# Shaping a nanobody against NrdI

Our target is NrdI, the class Ib ribonucleoside-diphosphate reductase assembly flavoprotein from Bacillaceae.

Target sequence: MLIVAYASLTGNVRRFIASLDGFESIEISSDTVIKSPFVLITYTTGKGQTPREVVHFLERGDNSKNLKGVIGSGNRNWGRNFCKGAKSVSSFYNVPLIHEFEMSGSLDDISIVTDKLKELKGRCKIDKMDTTE

Starting nanobody, numbered sequentially along the chain: EVQLLESGGGEVQPGGSLRLSCAASGFTVSDYYMSWYRQAPGKQREWVSTIGLGGLTAYAESVKGRFTISRDNAKNTLYLQMSSLRAEDTAVYYCAKLKTPRRSFGVEEADYWGQGTLVTVKP

Predicted complex (target, then binder):
Amino acid sequence: MLIVAYASLTGNVRRFIASLDGFESIEISSDTVIKSPFVLITYTTGKGQTPREVVHFLERGDNSKNLKGVIGSGNRNWGRNFCKGAKSVSSFYNVPLIHEFEMSGSLDDISIVTDKLKELKGRCKIDKMDTTE
Amino acid sequence: EVQLLESGGGEVQPGGSLRLSCAASGFTVSDYYMSWYRQAPGKQREWVSTIGLGGLTAYAESVKGRFTISRDNAKNTLYLQMSSLRAEDTAVYYCAKLKTPRRSFGVEEADYWGQGTLVTVKP
Repeated sequence: MLIVAYASLTGNVRRFIASLDGFESIEISSDTVIKSPFVLITYTTGKGQTPREVVHFLERGDNSKNLKGVIGSGNRNWGRNFCKGAKSVSSFYNVPLIHEFEMSGSLDDISIVTDKLKELKGRCKIDKMDTTE
Repeated sequence: EVQLLESGGGEVQPGGSLRLSCAASGFTVSDYYMSWYRQAPGKQREWVSTIGLGGLTAYAESVKGRFTISRDNAKNTLYLQMSSLRAEDTAVYYCAKLKTPRRSFGVEEADYWGQGTLVTVKP
């Protein structure tokens, strides 16, 4: 089972999540624990940083061991800081930067992310079944 | 020229606290992964903690919950707040600038080192 964990400040990520059918989602706080594989969707702060609740969540317990990828929501008005919060997570934890979208995302963004999450979910299932033979 | 200057080491009783500082010059601390390492007598230098881009942090299991890495970008300085100190924390502590933003935090990832500051936790 693949969980979509997310942080939202102004509602952009929350609206994007509402358009993603077929995935369980959790809005994270610093106290959240997720024991299943998950993908993180996060915004970037005004100074180009990963939100504090995301930093604390990923430090907590074994949460970061279950992180399989990250998706960024951003604002193009921030130029070089666009989705930098997600890019930093991807670099620090060595996980894929799956997708970047502006604001609450377009229908194309929903389609792309849905396909990539289905693919990632399938890889988790295959790894578990492996190998079989 | 890149320079790293550690300070704040000293002797402390078990359970005590110390704050180490690393003043950096020749580069901007916030542009790089910065780390603390330590070396106990007769042992290999080992990783303690890293602060990365975006404010993300990581800690060796032996210090998690007791040590806090931070930086002050205005002072271009890296910190290690140590608490609940134990005898096994006795070591020379080194500040390091890492070569590239990488997941691996082994000694080989360090680009520049400070001279070190000694922390002694008395029995």

Every structure and binding change here is a computational prediction, not an observation.

## The CDR2 and CDR1 loops

We begin with two edits in the binder's CDR2, G54→A and L56→F. Engineered into the starting design, our first reference, they loosen predicted binding. Binder G54 only grazes target Q49, T50 and S88, while L56 nestles against target V55, S88, V89 and F92. The variant cannot be placed reliably. Both edits add bulk, so crowding is plausible, but we cannot blame either alone.

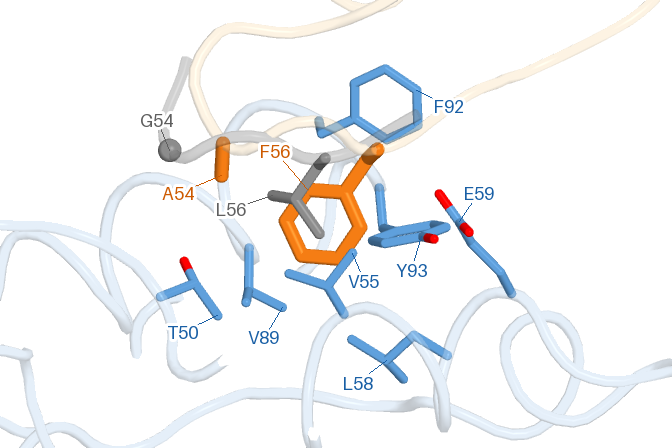
Binder G54→A and L56→F near target T50, V55, V89 and F92, with old side chains gray, new ones orange and target residues blue. Each close-up shows one of several predicted models, with close polar atoms joined by dashes; only those that persist from model to model count as bonds in the text.

Step two is the Y33→P variant, in CDR1: a keeper, predicted to bind far better, and our new reference. The tyrosine hydrogen-bonds to target S91 and the backbone of F92, and leans on F92 too. Proline makes no lasting contact, but CDR3 gains hydrogen bonds, from binder R102 to the target F92 backbone and from the binder R103 backbone to target N94. Perhaps removing the large ring lets CDR3 settle closer.

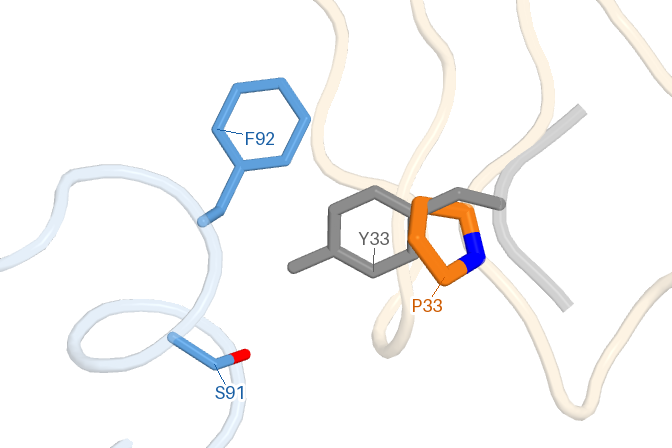
Binder Y33→P beside target S91 and F92.

## Position 56 and the CDR3 loop

When L56→I is introduced into this reference, modelled binding declines sharply. The leucine now lies against target T50, V55, S88, V89, F92 and Y93, a largely hydrophobic patch. Isoleucine keeps all but V55, and the backbone of binder G55 loses its hydrogen bond to target Q49. The two side chains are the same size, so shape seems to matter, at least as the loop currently sits.

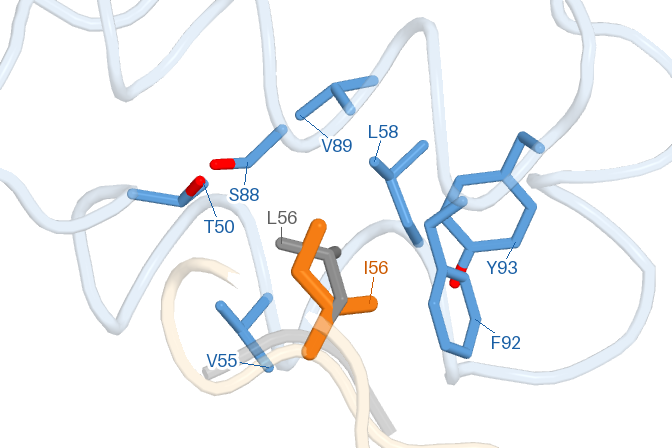
Binder L56→I among target T50, V55, V89, F92 and Y93.

Next, P101→N versus the reference: the predicted advantage goes to the reference. Neither residue holds a steady contact with the target, so the contacts don't explain this. Proline restricts the backbone, and CDR3 may be giving up that stiffness for nothing in return.

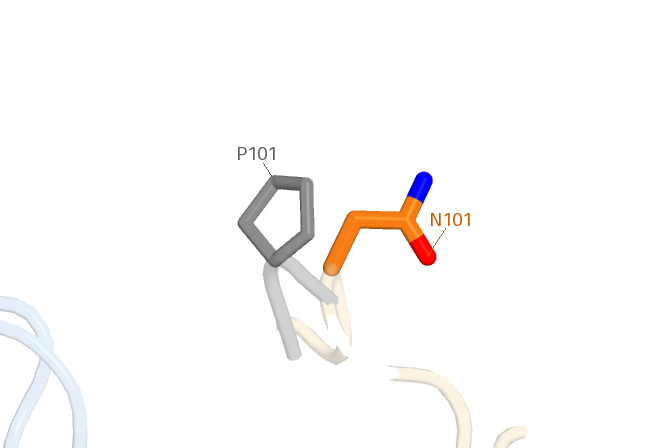
The P101→N edit in the binder's CDR3.

A note on L56→W with R102→N: computed binding goes down a long way. No dependable pose emerges. Tryptophan may be too large for the leucine's place between target V55 and F92, and asparagine may be too short to keep the arginine's bond to the target F92 backbone. Either could be responsible.

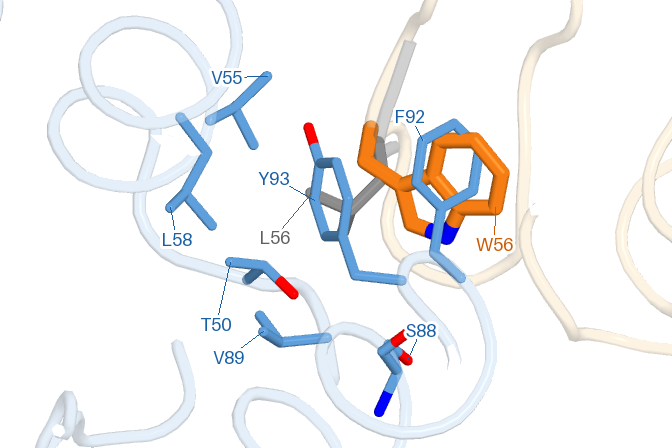
Binder L56→W, overlaid on the earlier design's pose, near target V55, V89, F92 and Y93.

Built into the reference together, L56→Y and T57→G greatly loosen predicted binding. Again the variant's position is uncertain. Glycine removes the side chain of binder T57, which hydrogen-bonds to target E59, and tyrosine brings a ring to the leucine's patch. Aromatics at 56 look unpromising, though each has come with a second edit.

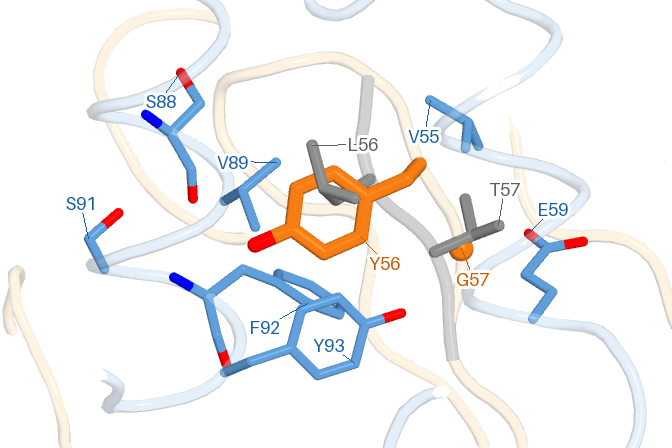
Binder L56→Y and T57→G, overlaid on the earlier design's pose, near target V55, E59 and F92.

## The glycines of the CDR2 turn

Step seven is the G54→S variant: one to drop, expected to bind far worse. In the reference, binder G54 pairs backbone to backbone with target T50. Serine also bonds to that backbone and presses against target Q49 and T50, and binder E61 gains a salt bridge with target K65. But binder G55 loses its bond to target Q49, and binder L56 comes away from target T50. The added side chain probably displaces the turn.

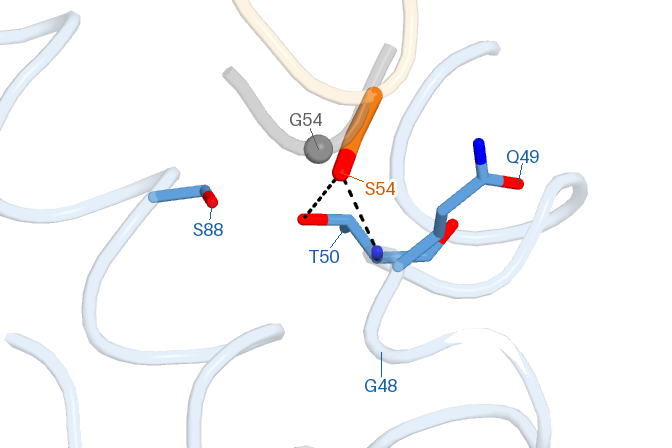
Binder G54→S beside target G48, Q49, T50 and S88.

When G55→D is introduced next door, predicted binding falls steeply. Glycine bonds to target Q49 through its backbone; aspartate also bonds to Q49 and rests against it. Meanwhile CDR3 rearranges. Binder P101 meets target S91 and binder R103 engages target F92, but the hydrogen bonds gained in step two vanish, as does binder F105's contact with F92. Glycine allows backbone angles that other residues resist, and this turn may depend on them.

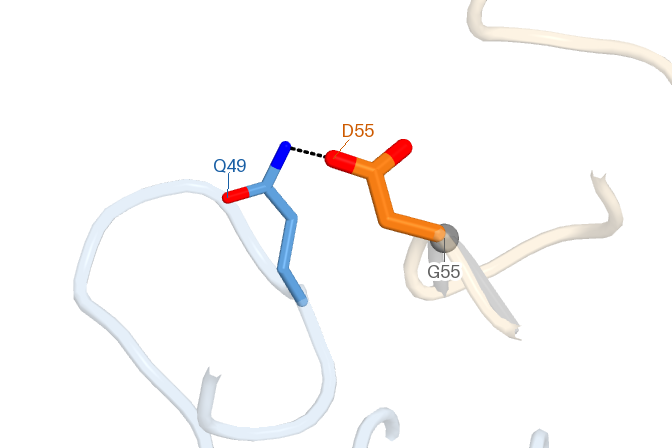
Binder G55→D beside target Q49.

## Around target S88 and F92

Now the binder's own T50→V, together with R102→D, versus the reference: a large predicted advantage to the reference. There, binder T50 touches target F92, and binder R102 bonds to that residue's backbone. The variant has no trustworthy pose. Aspartate reverses the charge and cannot donate a hydrogen bond as arginine does, while valine removes a hydroxyl; we cannot separate these effects.

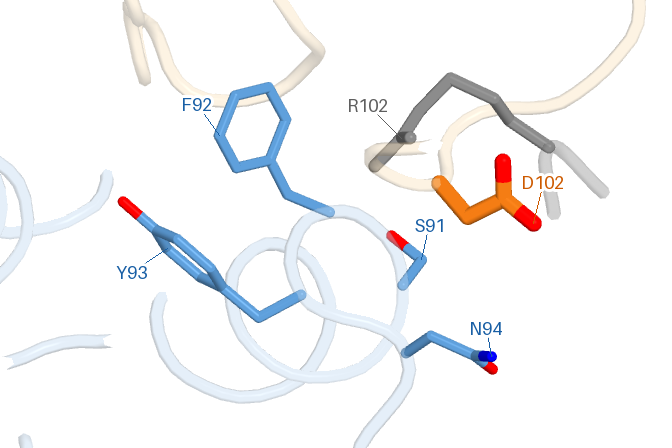
Binder R102→D near target S91, F92, Y93 and N94.

A note on L56→V: modelled binding goes down heavily. Valine keeps most of the leucine's partners but misses target V55, and a new hydrogen bond from binder K64 to the target E59 backbone does not compensate. Isoleucine loses V55 in step three as well, which suggests that reaching it matters.

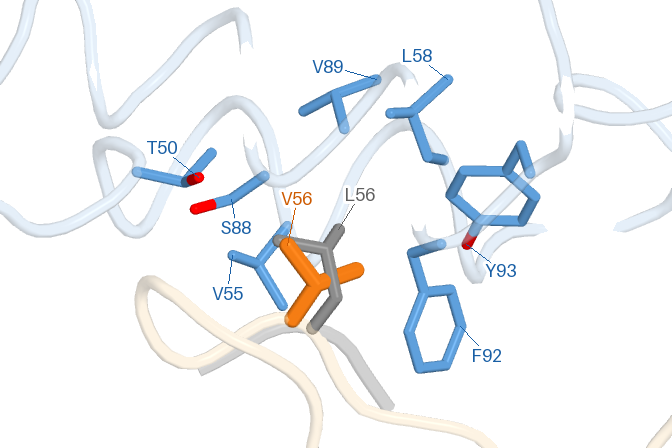
Binder L56→V among target T50, V55, V89, F92 and Y93.

Engineered into the reference, L53→H loosens predicted binding. Both leucine and histidine merely brush target S88, so the contacts offer no explanation. Our reference still carries only Y33→P.

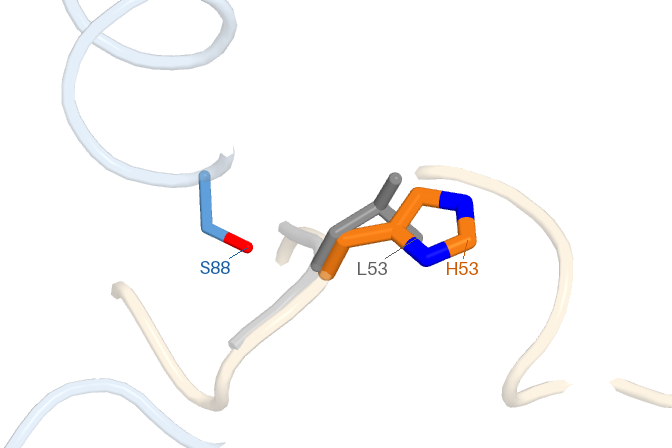
Binder L53→H beside target S88.

Step twelve is the variant with G52→A and L56→I: a keeper, computed to bind better, and the new reference. Where glycine hardly reaches target F92, alanine's methyl group sits against it. Isoleucine now does reach target V55, along with T50, S88, V89 and F92, though not Y93.

The changes spread. Binder P101 settles on target S91, binder R102 trades its bond to target F92 for packing against N94, and binder R103 forms a salt bridge with target E59. Binder T57 and A58 let go of target E59 and F92, respectively.

Compare step three, which differs only in lacking the alanine. G52→A evidently rescues the isoleucine design, perhaps by shifting how the loop sits. Whether it would help alongside leucine is untested.

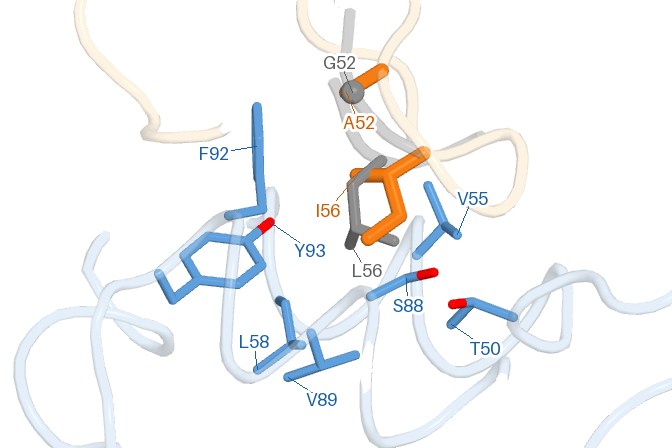
Binder G52→A and L56→I near target T50, V55, S88, V89 and F92.

## CDR3 beside target S91

When R102→S is introduced into this reference, expected binding declines sharply. The arginine lies along target N94, whereas serine only skims target S91 and F92. The short side chain probably lacks the reach to replace that contact.

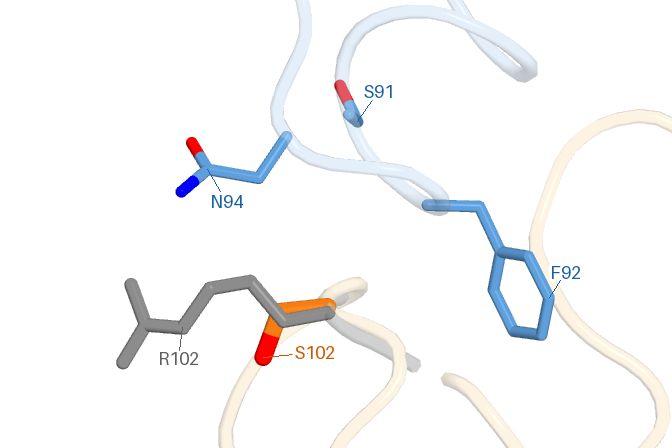
Binder R102→S near target S91, F92 and N94.

P101→R versus the reference: the prediction favors the reference by a wide margin. Proline sits against target S91, and with arginine there the binder cannot be placed with confidence. A long, charged side chain may not fit so close to the target helix.

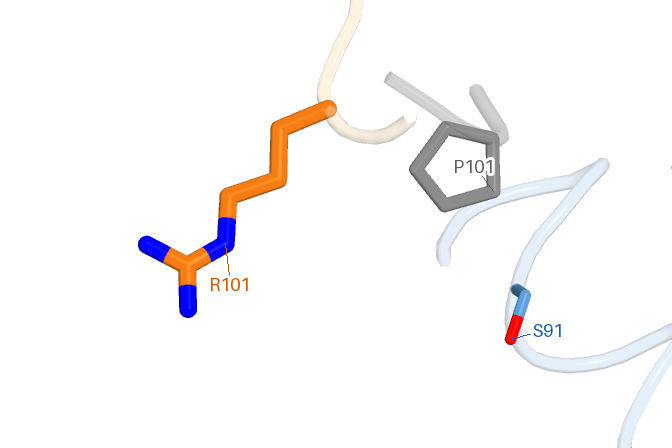
Binder P101→R, overlaid on the earlier design's pose, beside target S91.

A note on P101→N, tried on the current reference: predicted binding goes up, and this variant becomes the reference. Proline simply rests on target S91. Asparagine hydrogen-bonds to S91 and to the backbone of target S88, pairs its own backbone with that of target F92, and lies against F92 as well. Its compact amide suits these polar groups, and unlike proline it has a backbone NH to offer.

Recall that the same edit loses in step four, where position 101 has no steady partner. The likely difference is that step twelve brings it within reach of the target.

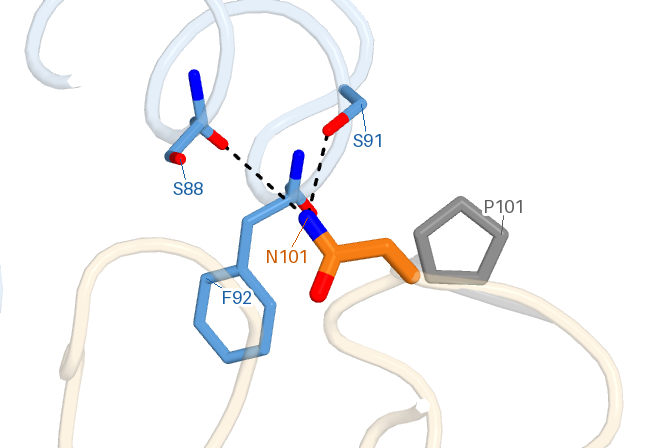
Binder P101→N beside target S88, S91 and F92.

## Across CDR2 and CDR3

Built into this reference, A58→N greatly weakens modelled binding. The alanine makes only glancing contact with target E59 and F92, and the variant yields no reliable pose, so the contacts say little. There may be no room for a larger, polar group.

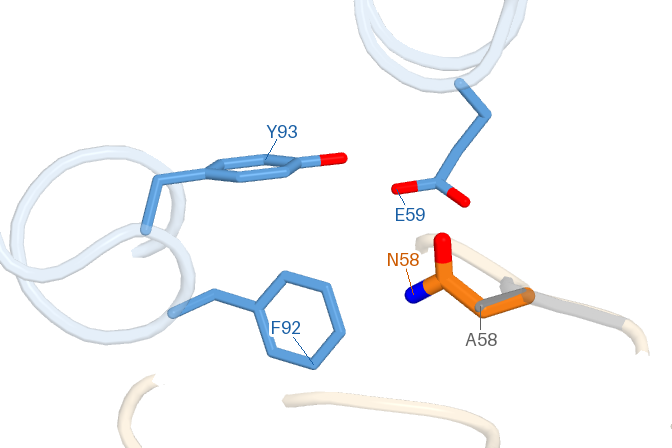
Binder A58→N, overlaid on the earlier design's pose, near target E59, F92 and Y93.

Step seventeen is the variant with I56→G and N101→P: one to drop, predicted to bind far worse. Its placement is uncertain, but we know what is removed. Glycine strips away the side chain that covers target V55, V89 and F92, and proline cannot supply the asparagine's hydrogen bonds. Both losses probably contribute.

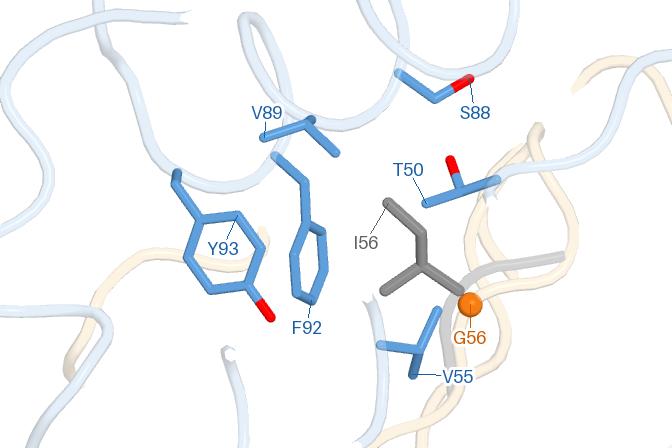
Binder I56→G, overlaid on the earlier design's pose, among target T50, V55, V89 and F92.

When L53→G and R102→F are introduced together, computed binding falls a long way. In this reference, binder L53 just grazes target S88, and binder R102 now only skims target S91 and F92. Such light contacts don't explain the loss, and the variant has no convincing pose. Either residue might be helping to shape its loop.

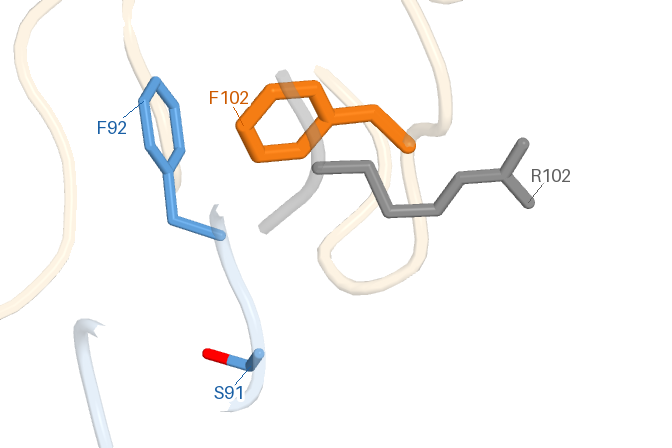
Binder R102→F, overlaid on the earlier design's pose, near target S91 and F92.

## The whole interface

The best design is the reference from step fifteen, carrying Y33→P, G52→A, L56→I and P101→N. It is predicted to bind far better than the starting nanobody, and its interface is modelled with confidence.

Final sequence: EVQLLESGGGEVQPGGSLRLSCAASGFTVSDYPMSWYRQAPGKQREWVSTIALGGITAYAESVKGRFTISRDNAKNTLYLQMSSLRAEDTAVYYCAKLKTNRRSFGVEEADYWGQGTLVTVKP

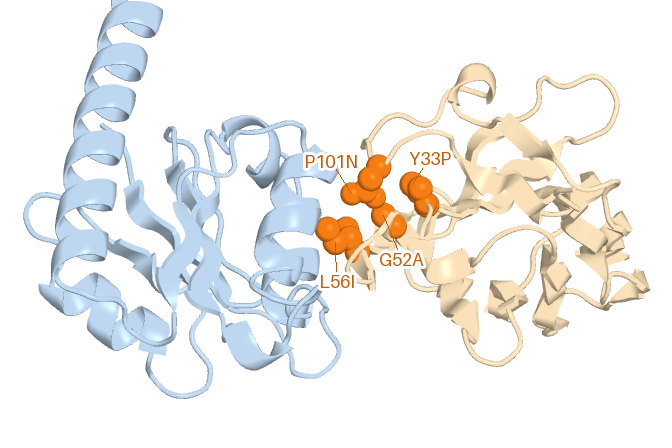
The final complex, with the target pale blue, the binder pale orange and the side chains that differ from the start as orange spheres.

So what does NrdI want? The predictions favor a binder that surrounds target F92, here with A52, I56, N101, R103 and F105. At binder position 56 they favor a medium-sized aliphatic side chain that reaches target V55: leucine or, better, isoleucine paired with alanine at 52. They favor glycine at binder positions 54 and 55, with the G54 backbone bonding to target T50 and S88.

In CDR3, they favor a small amide at 101, once the loop lies close enough to bond with target S88, S91 and F92. Arginine stays at binder 102, and target E59 is met by a salt bridge from binder R103 and a bond to its backbone from binder K64. In CDR1, proline is preferred to tyrosine at 33, even though it gives up direct contact.

The predictions argue against side chains on the turn's glycines, valine at 56, histidine at 53, asparagine at 58, arginine at 101 and serine at 102. Aromatics or glycine at 56 also fare poorly, though only paired edits test them. And they favor judging each edit in context, because a side chain that loses in one design can suit the next once its neighbors change.